# Tuning a nanobody against an ArsR/SmtB family transcription factor

A lone tryptophan sits on a strand of this target, an ArsR/SmtB family transcription factor from Devosiaceae. It belongs to a site rich in acidic side chains, which also takes in helices and a loop bearing a proline and a phenylalanine.

Target sequence: MTTPSESKGDSNEQSLNDFAILFAALSDPVRLEIIARLAQEGELTVGDLSEPFAITAPAISRHLKVLETVGLIERRVDRQWRICSLHRAPLMKACTFMDKIARDTP

Starting nanobody: EVQLVESGGGLVQPGGSLRLSCAASGYTVSSDWVGWYRQAPGKGREFVAAILLTGYTTYADSVKGRFTISRDNSKNTVYLQMNSLRAEDTAVYYCAAPVRGSPGKKYWGQGTQVTVSS

Every structure here is predicted, and every outcome comes from a computed assessment of the interface rather than a measurement. Each trial mutates the working design, the best nanobody so far, and is ranked against it. Numbering is sequential along each chain, and CDR1 to CDR3 are the nanobody's binding loops.

## Trial 1: T54N

Problem: What happens when the binder's Thr54, in CDR2, becomes asparagine?

Solution: The variant ranks far lower. Thr54 rests against target Glu33 and hydrogen-bonds to it through both backbone and side chain. Asparagine yields no reliable model of the complex, suggesting that polarity alone cannot replace threonine's geometry.

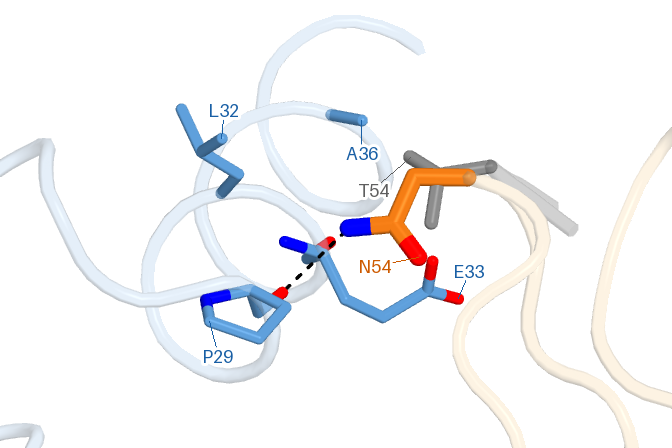
T54N beside target Pro29, Leu32, Glu33 and Ala36, with the old side chain gray, the new one orange and the target's residues blue. Only one of the repeated predictions is pictured each time, with dashes for its possible hydrogen bonds; a bond that most other predictions lack is treated as absent in the text.

## Trial 2: L52P

Problem: How does proline fare in place of the binder's Leu52, also in CDR2?

Solution: It ranks lower. Leucine bridges the target's helical Glu33 and its loop residues Pro52 and Phe53. The variant cannot be placed with confidence, perhaps because proline has less reach and constrains the backbone.

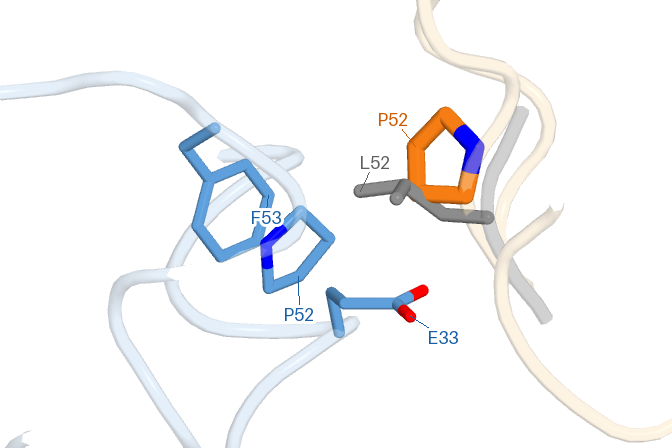
L52P with target Glu33, Pro52 and Phe53.

## Trial 3: T54H+R100N

Problem: What follows from pairing histidine at binder position 54 with asparagine at 100, in CDR3?

Solution: The pair ranks far lower. Thr54 bonds to target Glu33 and Arg100 leans on target Gln40, and replacing both leaves the binding mode uncertain. Trial 1 makes position 54 the suspect, but the two effects cannot be separated.

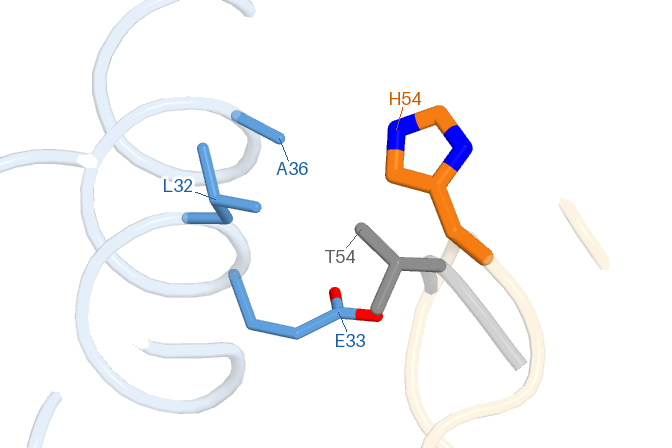
T54H near target Leu32, Glu33 and Ala36.

## Trial 4: L52N+T58F

Problem: Suppose CDR2 takes a polar residue at 52 and an aromatic one at 58: where does it rank?

Solution: Far lower than the working design. Binder Leu52 and Thr58 both touch target Phe53, and no dependable complex emerges once they change. Either lost hydrophobic contact or added bulk could be responsible.

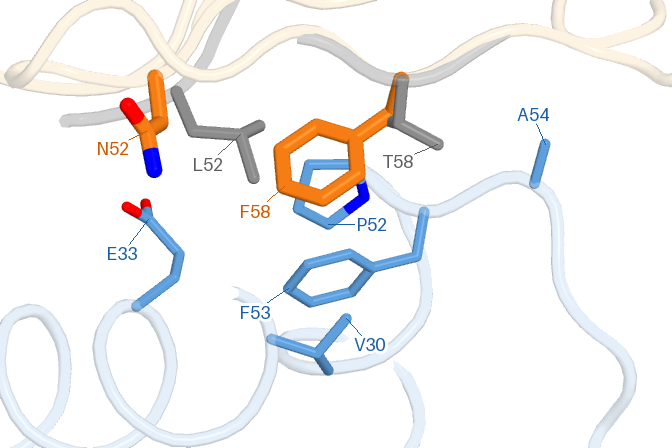
L52N+T58F laid onto the earlier design's pose, with target Glu33, Pro52, Phe53 and Ala54.

## Trial 5: Y56I

Problem: What does exchanging the binder's Tyr56, in CDR2, for isoleucine do?

Solution: The ranking stays about level, and tyrosine remains. Either side chain lies against target Pro29, so this contact appears to need nonpolar surface more than an aromatic ring.

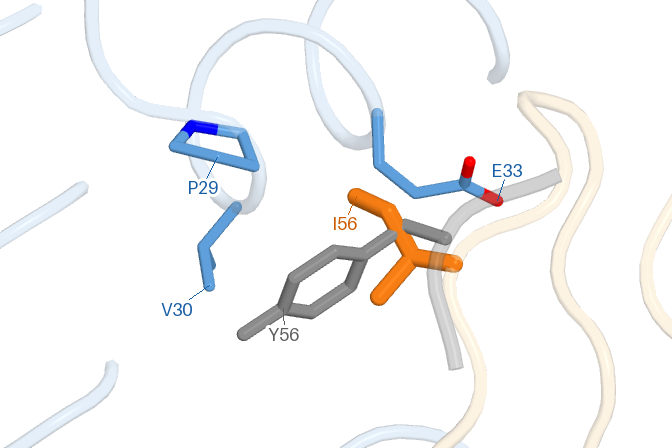
Y56I with target Pro29, Val30 and Glu33.

## Trial 6: L53R

Problem: How does the design respond to arginine in place of its CDR2 residue Leu53?

Solution: It ranks far lower. Leu53 nestles against target Ala36 and Arg37 while its backbone bonds to target Glu33. Arginine gives no convincing arrangement, possibly because a long, charged side chain fits poorly there.

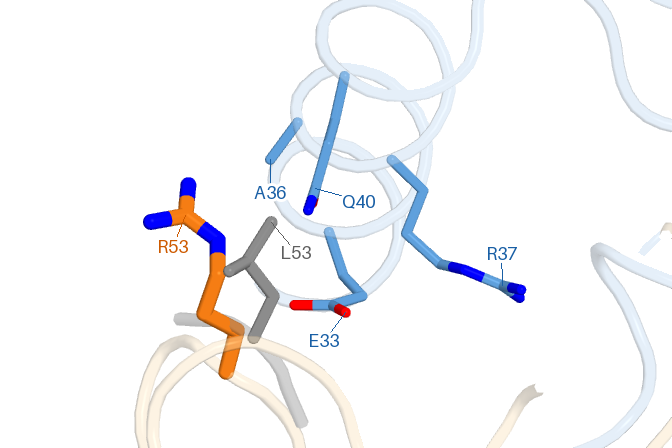
L53R among target Glu33, Ala36, Arg37 and Gln40.

## Trial 7: W33R

Problem: What if the binder's Trp33, in CDR1, becomes arginine?

Solution: This mutation ranks far lower. Tryptophan covers target Pro52, a commonly favorable pairing of rings. With arginine the prediction does not settle, plausibly for lack of that broad aromatic face.

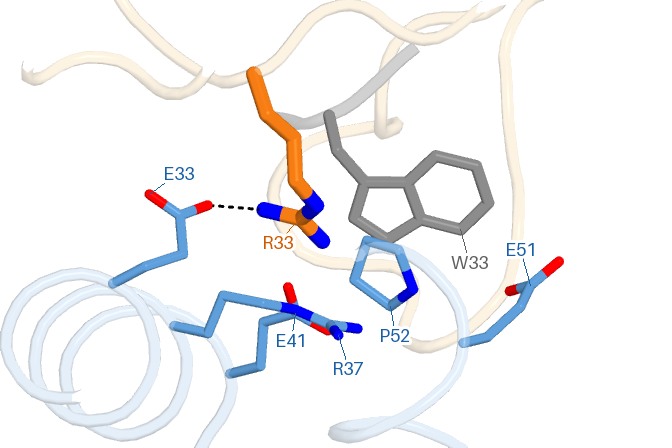
W33R with target Glu33, Arg37, Glu51 and Pro52.

## Trial 8: L53H

Problem: Where does histidine at binder position 53 leave the design?

Solution: Far lower in rank, with no trustworthy complex to inspect. Since histidine and arginine both fall short, the patch at target Ala36 and Arg37 seems to prefer leucine's shape and nonpolar character.

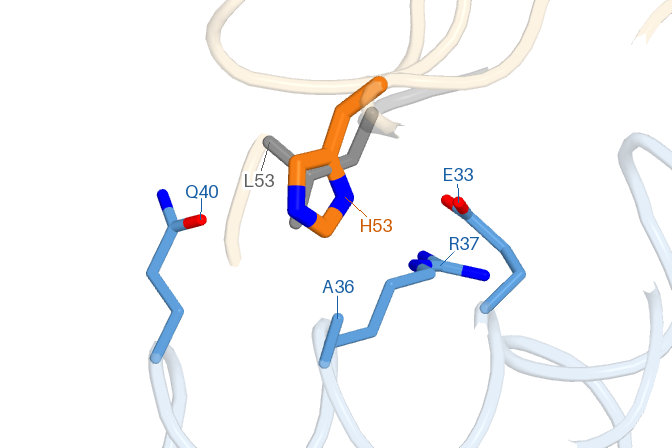
L53H beside target Glu33, Ala36, Arg37 and Gln40.

## Trial 9: P103R

Problem: What comes of replacing the binder's Pro103, in CDR3, with arginine?

Solution: The variant ranks higher and becomes the working design. Proline only grazes target Asp48, whereas arginine forms salt bridges with target Glu43 and Asp78 and lies along target Thr45 and Trp81. These gains apparently outweigh the nearby positive charges of target Arg76 and Arg79.

Elsewhere, binder Asp32 now presses against target Arg37. New hydrogen bonds join the binder's framework Tyr37 to target Glu51, and binder Thr58 to the backbone of target Pro52.

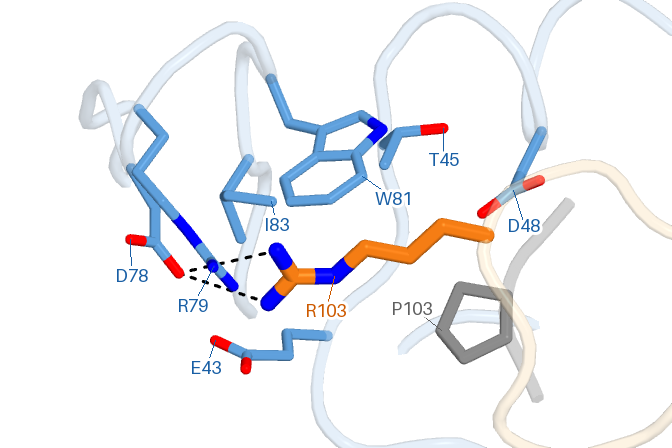
P103R with target Glu43, Thr45, Asp48, Asp78 and Trp81.

## Trial 10: W33D+L53M

Problem: How do aspartate at binder position 33 and methionine at 53 perform together?

Solution: They rank far lower. In the working design, Trp33 contacts target Arg37, Glu51 and Pro52, and Leu53 contacts target Ala36 and Arg37. The variant has no reliable placement. Trading a large ring for a small acid near target Glu51 looks costly, though methionine may contribute.

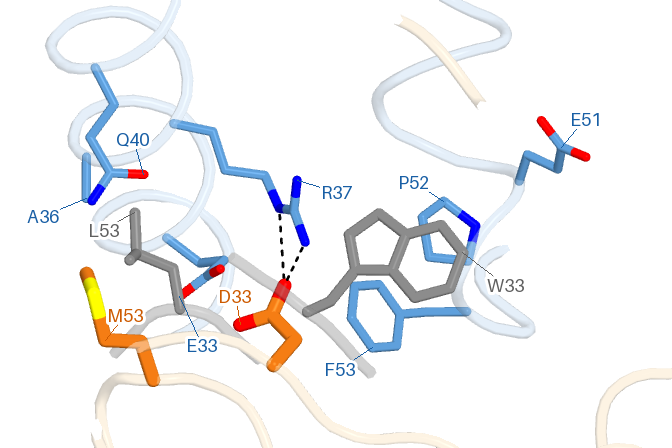
W33D+L53M with target Ala36, Arg37, Glu51 and Pro52.

## Trial 11: T58N+S102E

Problem: What is the effect of asparagine at 58 in CDR2 with glutamate at 102 in CDR3?

Solution: The pair ranks higher, and both mutations carry forward. Asn58 keeps threonine's hydrogen bond to the backbone of target Pro52 and adds contact with target Phe53. Ser102 brushes target Asp48, while Glu102 finds no lasting partner. Binder Arg100 also gains a hydrogen bond to the backbone of target Gln40. The contacts point toward Asn58, but neither mutation is tested alone.

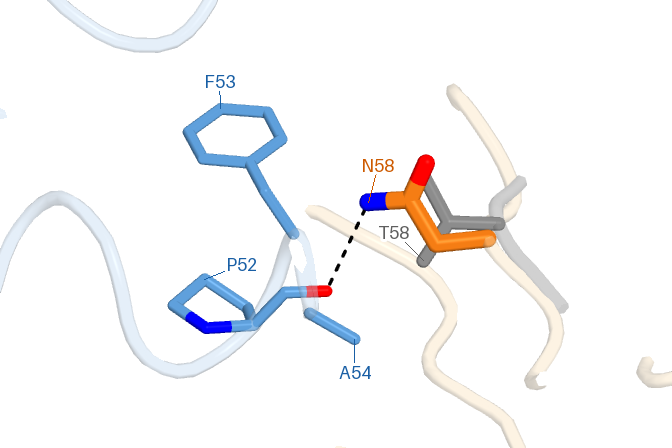
T58N beside target Pro52, Phe53 and Ala54.

## Trial 12: G104N

Problem: What happens when the binder's Gly104, in CDR3, becomes asparagine?

Solution: The result ranks higher and is the new working design. The backbone hydrogen bond to target Asp48 survives, and the new side chain bonds to target Thr45 and rests on target Trp81. That probably more than offsets the loss of binder Arg100's bond to target Gln40.

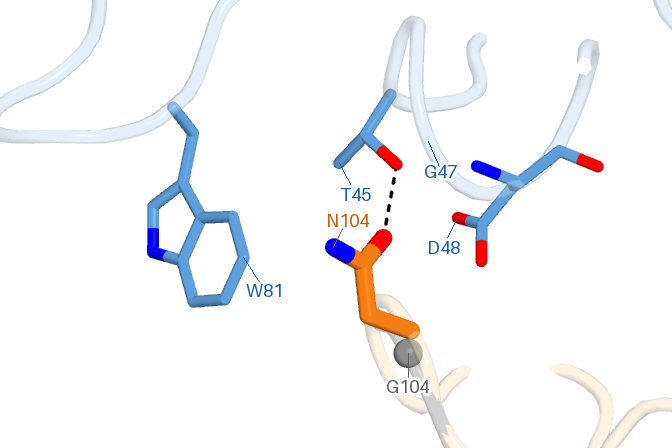
G104N with target Thr45, Gly47, Asp48 and Trp81.

## Trial 13: L52S+E102S

Problem: How does the binder fare with serine at both 52 and 102?

Solution: It ranks far lower. Ser52 touches and hydrogen-bonds to target Glu33 but gives up leucine's contacts with target Pro52 and Phe53. Binder Leu53 and Thr54 lose their backbone bonds to target Glu33, although binder Tyr56 gains contact with it. Position 102 only skims target Asp48 either way, so L52S is the likelier cause.

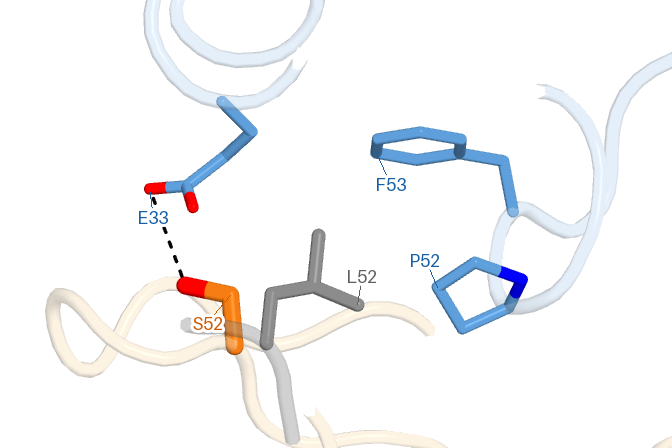
L52S with target Glu33, Pro52 and Phe53.

## Trial 14: L52N

Problem: What does asparagine at binder position 52 do on its own?

Solution: Alone, it ranks far lower, and the model finds no secure fit. This supports the inference that leucine's hydrophobic contact with target Pro52 and Phe53 helps seat CDR2.

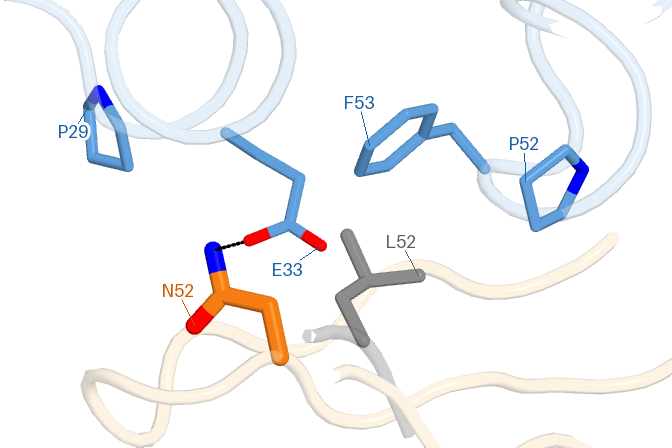
L52N near target Pro29, Glu33, Pro52 and Phe53.

## Trial 15: K106Y

Problem: What changes if the binder's Lys106, in CDR3, becomes tyrosine?

Solution: The two designs rank about equally, so lysine stays. Tyrosine keeps the contact with target Glu51 but loses the salt bridge, suggesting that this charge pair is dispensable.

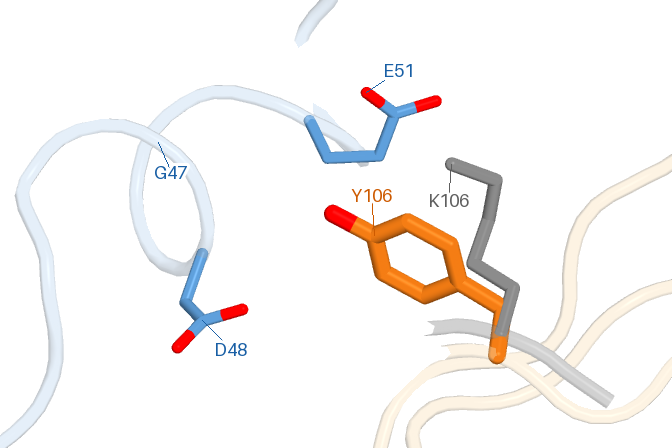
K106Y with target Gly47, Asp48 and Glu51.

## Trial 16: D32Y+L52R

Problem: Where do tyrosine at 32 in CDR1 and arginine at 52 in CDR2 take the design?

Solution: To a far lower rank. Binder Asp32 forms a salt bridge with target Arg37, despite lying near the target's acidic Glu33 and Glu41. The mutations remove both that bridge and the hydrophobic Leu52, leaving no credible complex. Earlier trials suggest that losing leucine could be enough, so the effect of D32Y remains unknown.

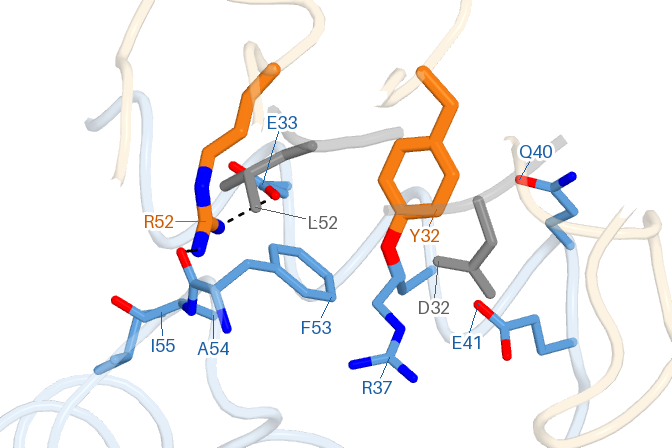
D32Y+L52R with target Glu33, Arg37, Glu41 and Phe53.

## Trial 17: R103P

Problem: With Asn104 now beside it, what if binder position 103 returns to proline?

Solution: The reversion ranks lower, and arginine stays. Proline still touches target Thr45 and Trp81 but cannot form salt bridges with target Glu43 and Asp78, which implies that those charge pairs matter.

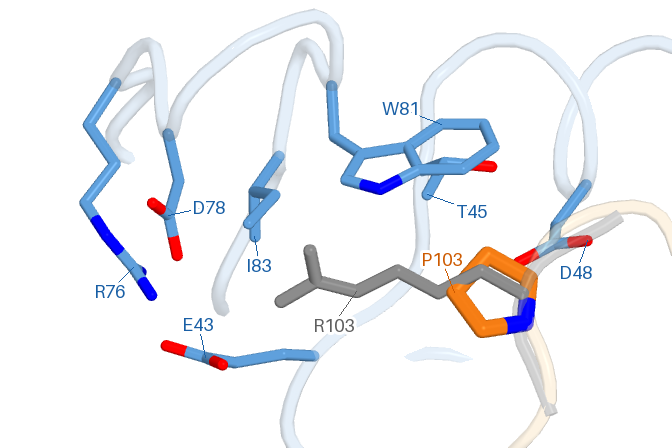
R103P with target Glu43, Thr45, Asp78 and Trp81.

## The final design

The best design is the one from trial 12, carrying T58N+S102E+P103R+G104N. It ranks far higher than the start, and its interface is predicted with moderate confidence.

Final nanobody: EVQLVESGGGLVQPGGSLRLSCAASGYTVSSDWVGWYRQAPGKGREFVAAILLTGYTNYADSVKGRFTISRDNSKNTVYLQMNSLRAEDTAVYYCAAPVRGERNKKYWGQGTQVTVSS

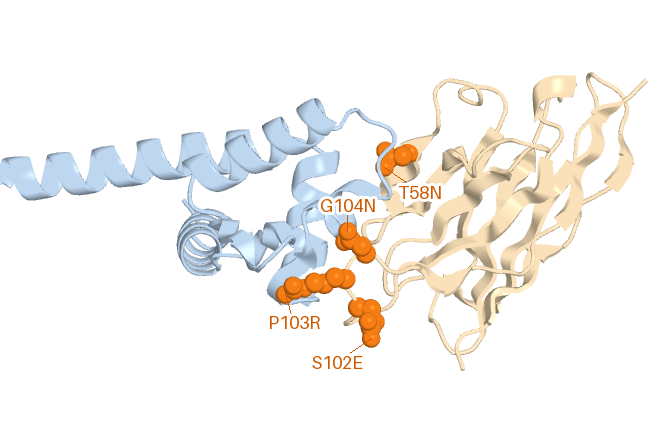
The whole final complex, with the target pale blue, the binder pale orange and the side chains that differ from the start as orange spheres.

## What this target wants from a binder

The predictions favor a hydrophobic center of binder Trp33, Leu52 and Leu53, set against the target's Pro52 and Phe53 loop and the helix bearing Ala36 and Arg37. Beside it, binder Thr54 supplies a compact hydrogen-bonding partner for target Glu33.

In CDR3 they favor a long, positive side chain at 103, reaching target Glu43 and Asp78, and an amide at 104, meeting target Thr45 and Trp81. Binder Asn58 and Glu102 are supported only as a pair. The binder has some latitude at 56 and 106, where the replacements tried preserve packing.

For predicted binding, the changes to avoid are polar or charged residues at binder positions 33, 52 and 53, proline at 52 or 103, and larger polar replacements for Thr54. Although the site is acidic, added positive charge appears to help only where it reaches a partner without disturbing the hydrophobic center.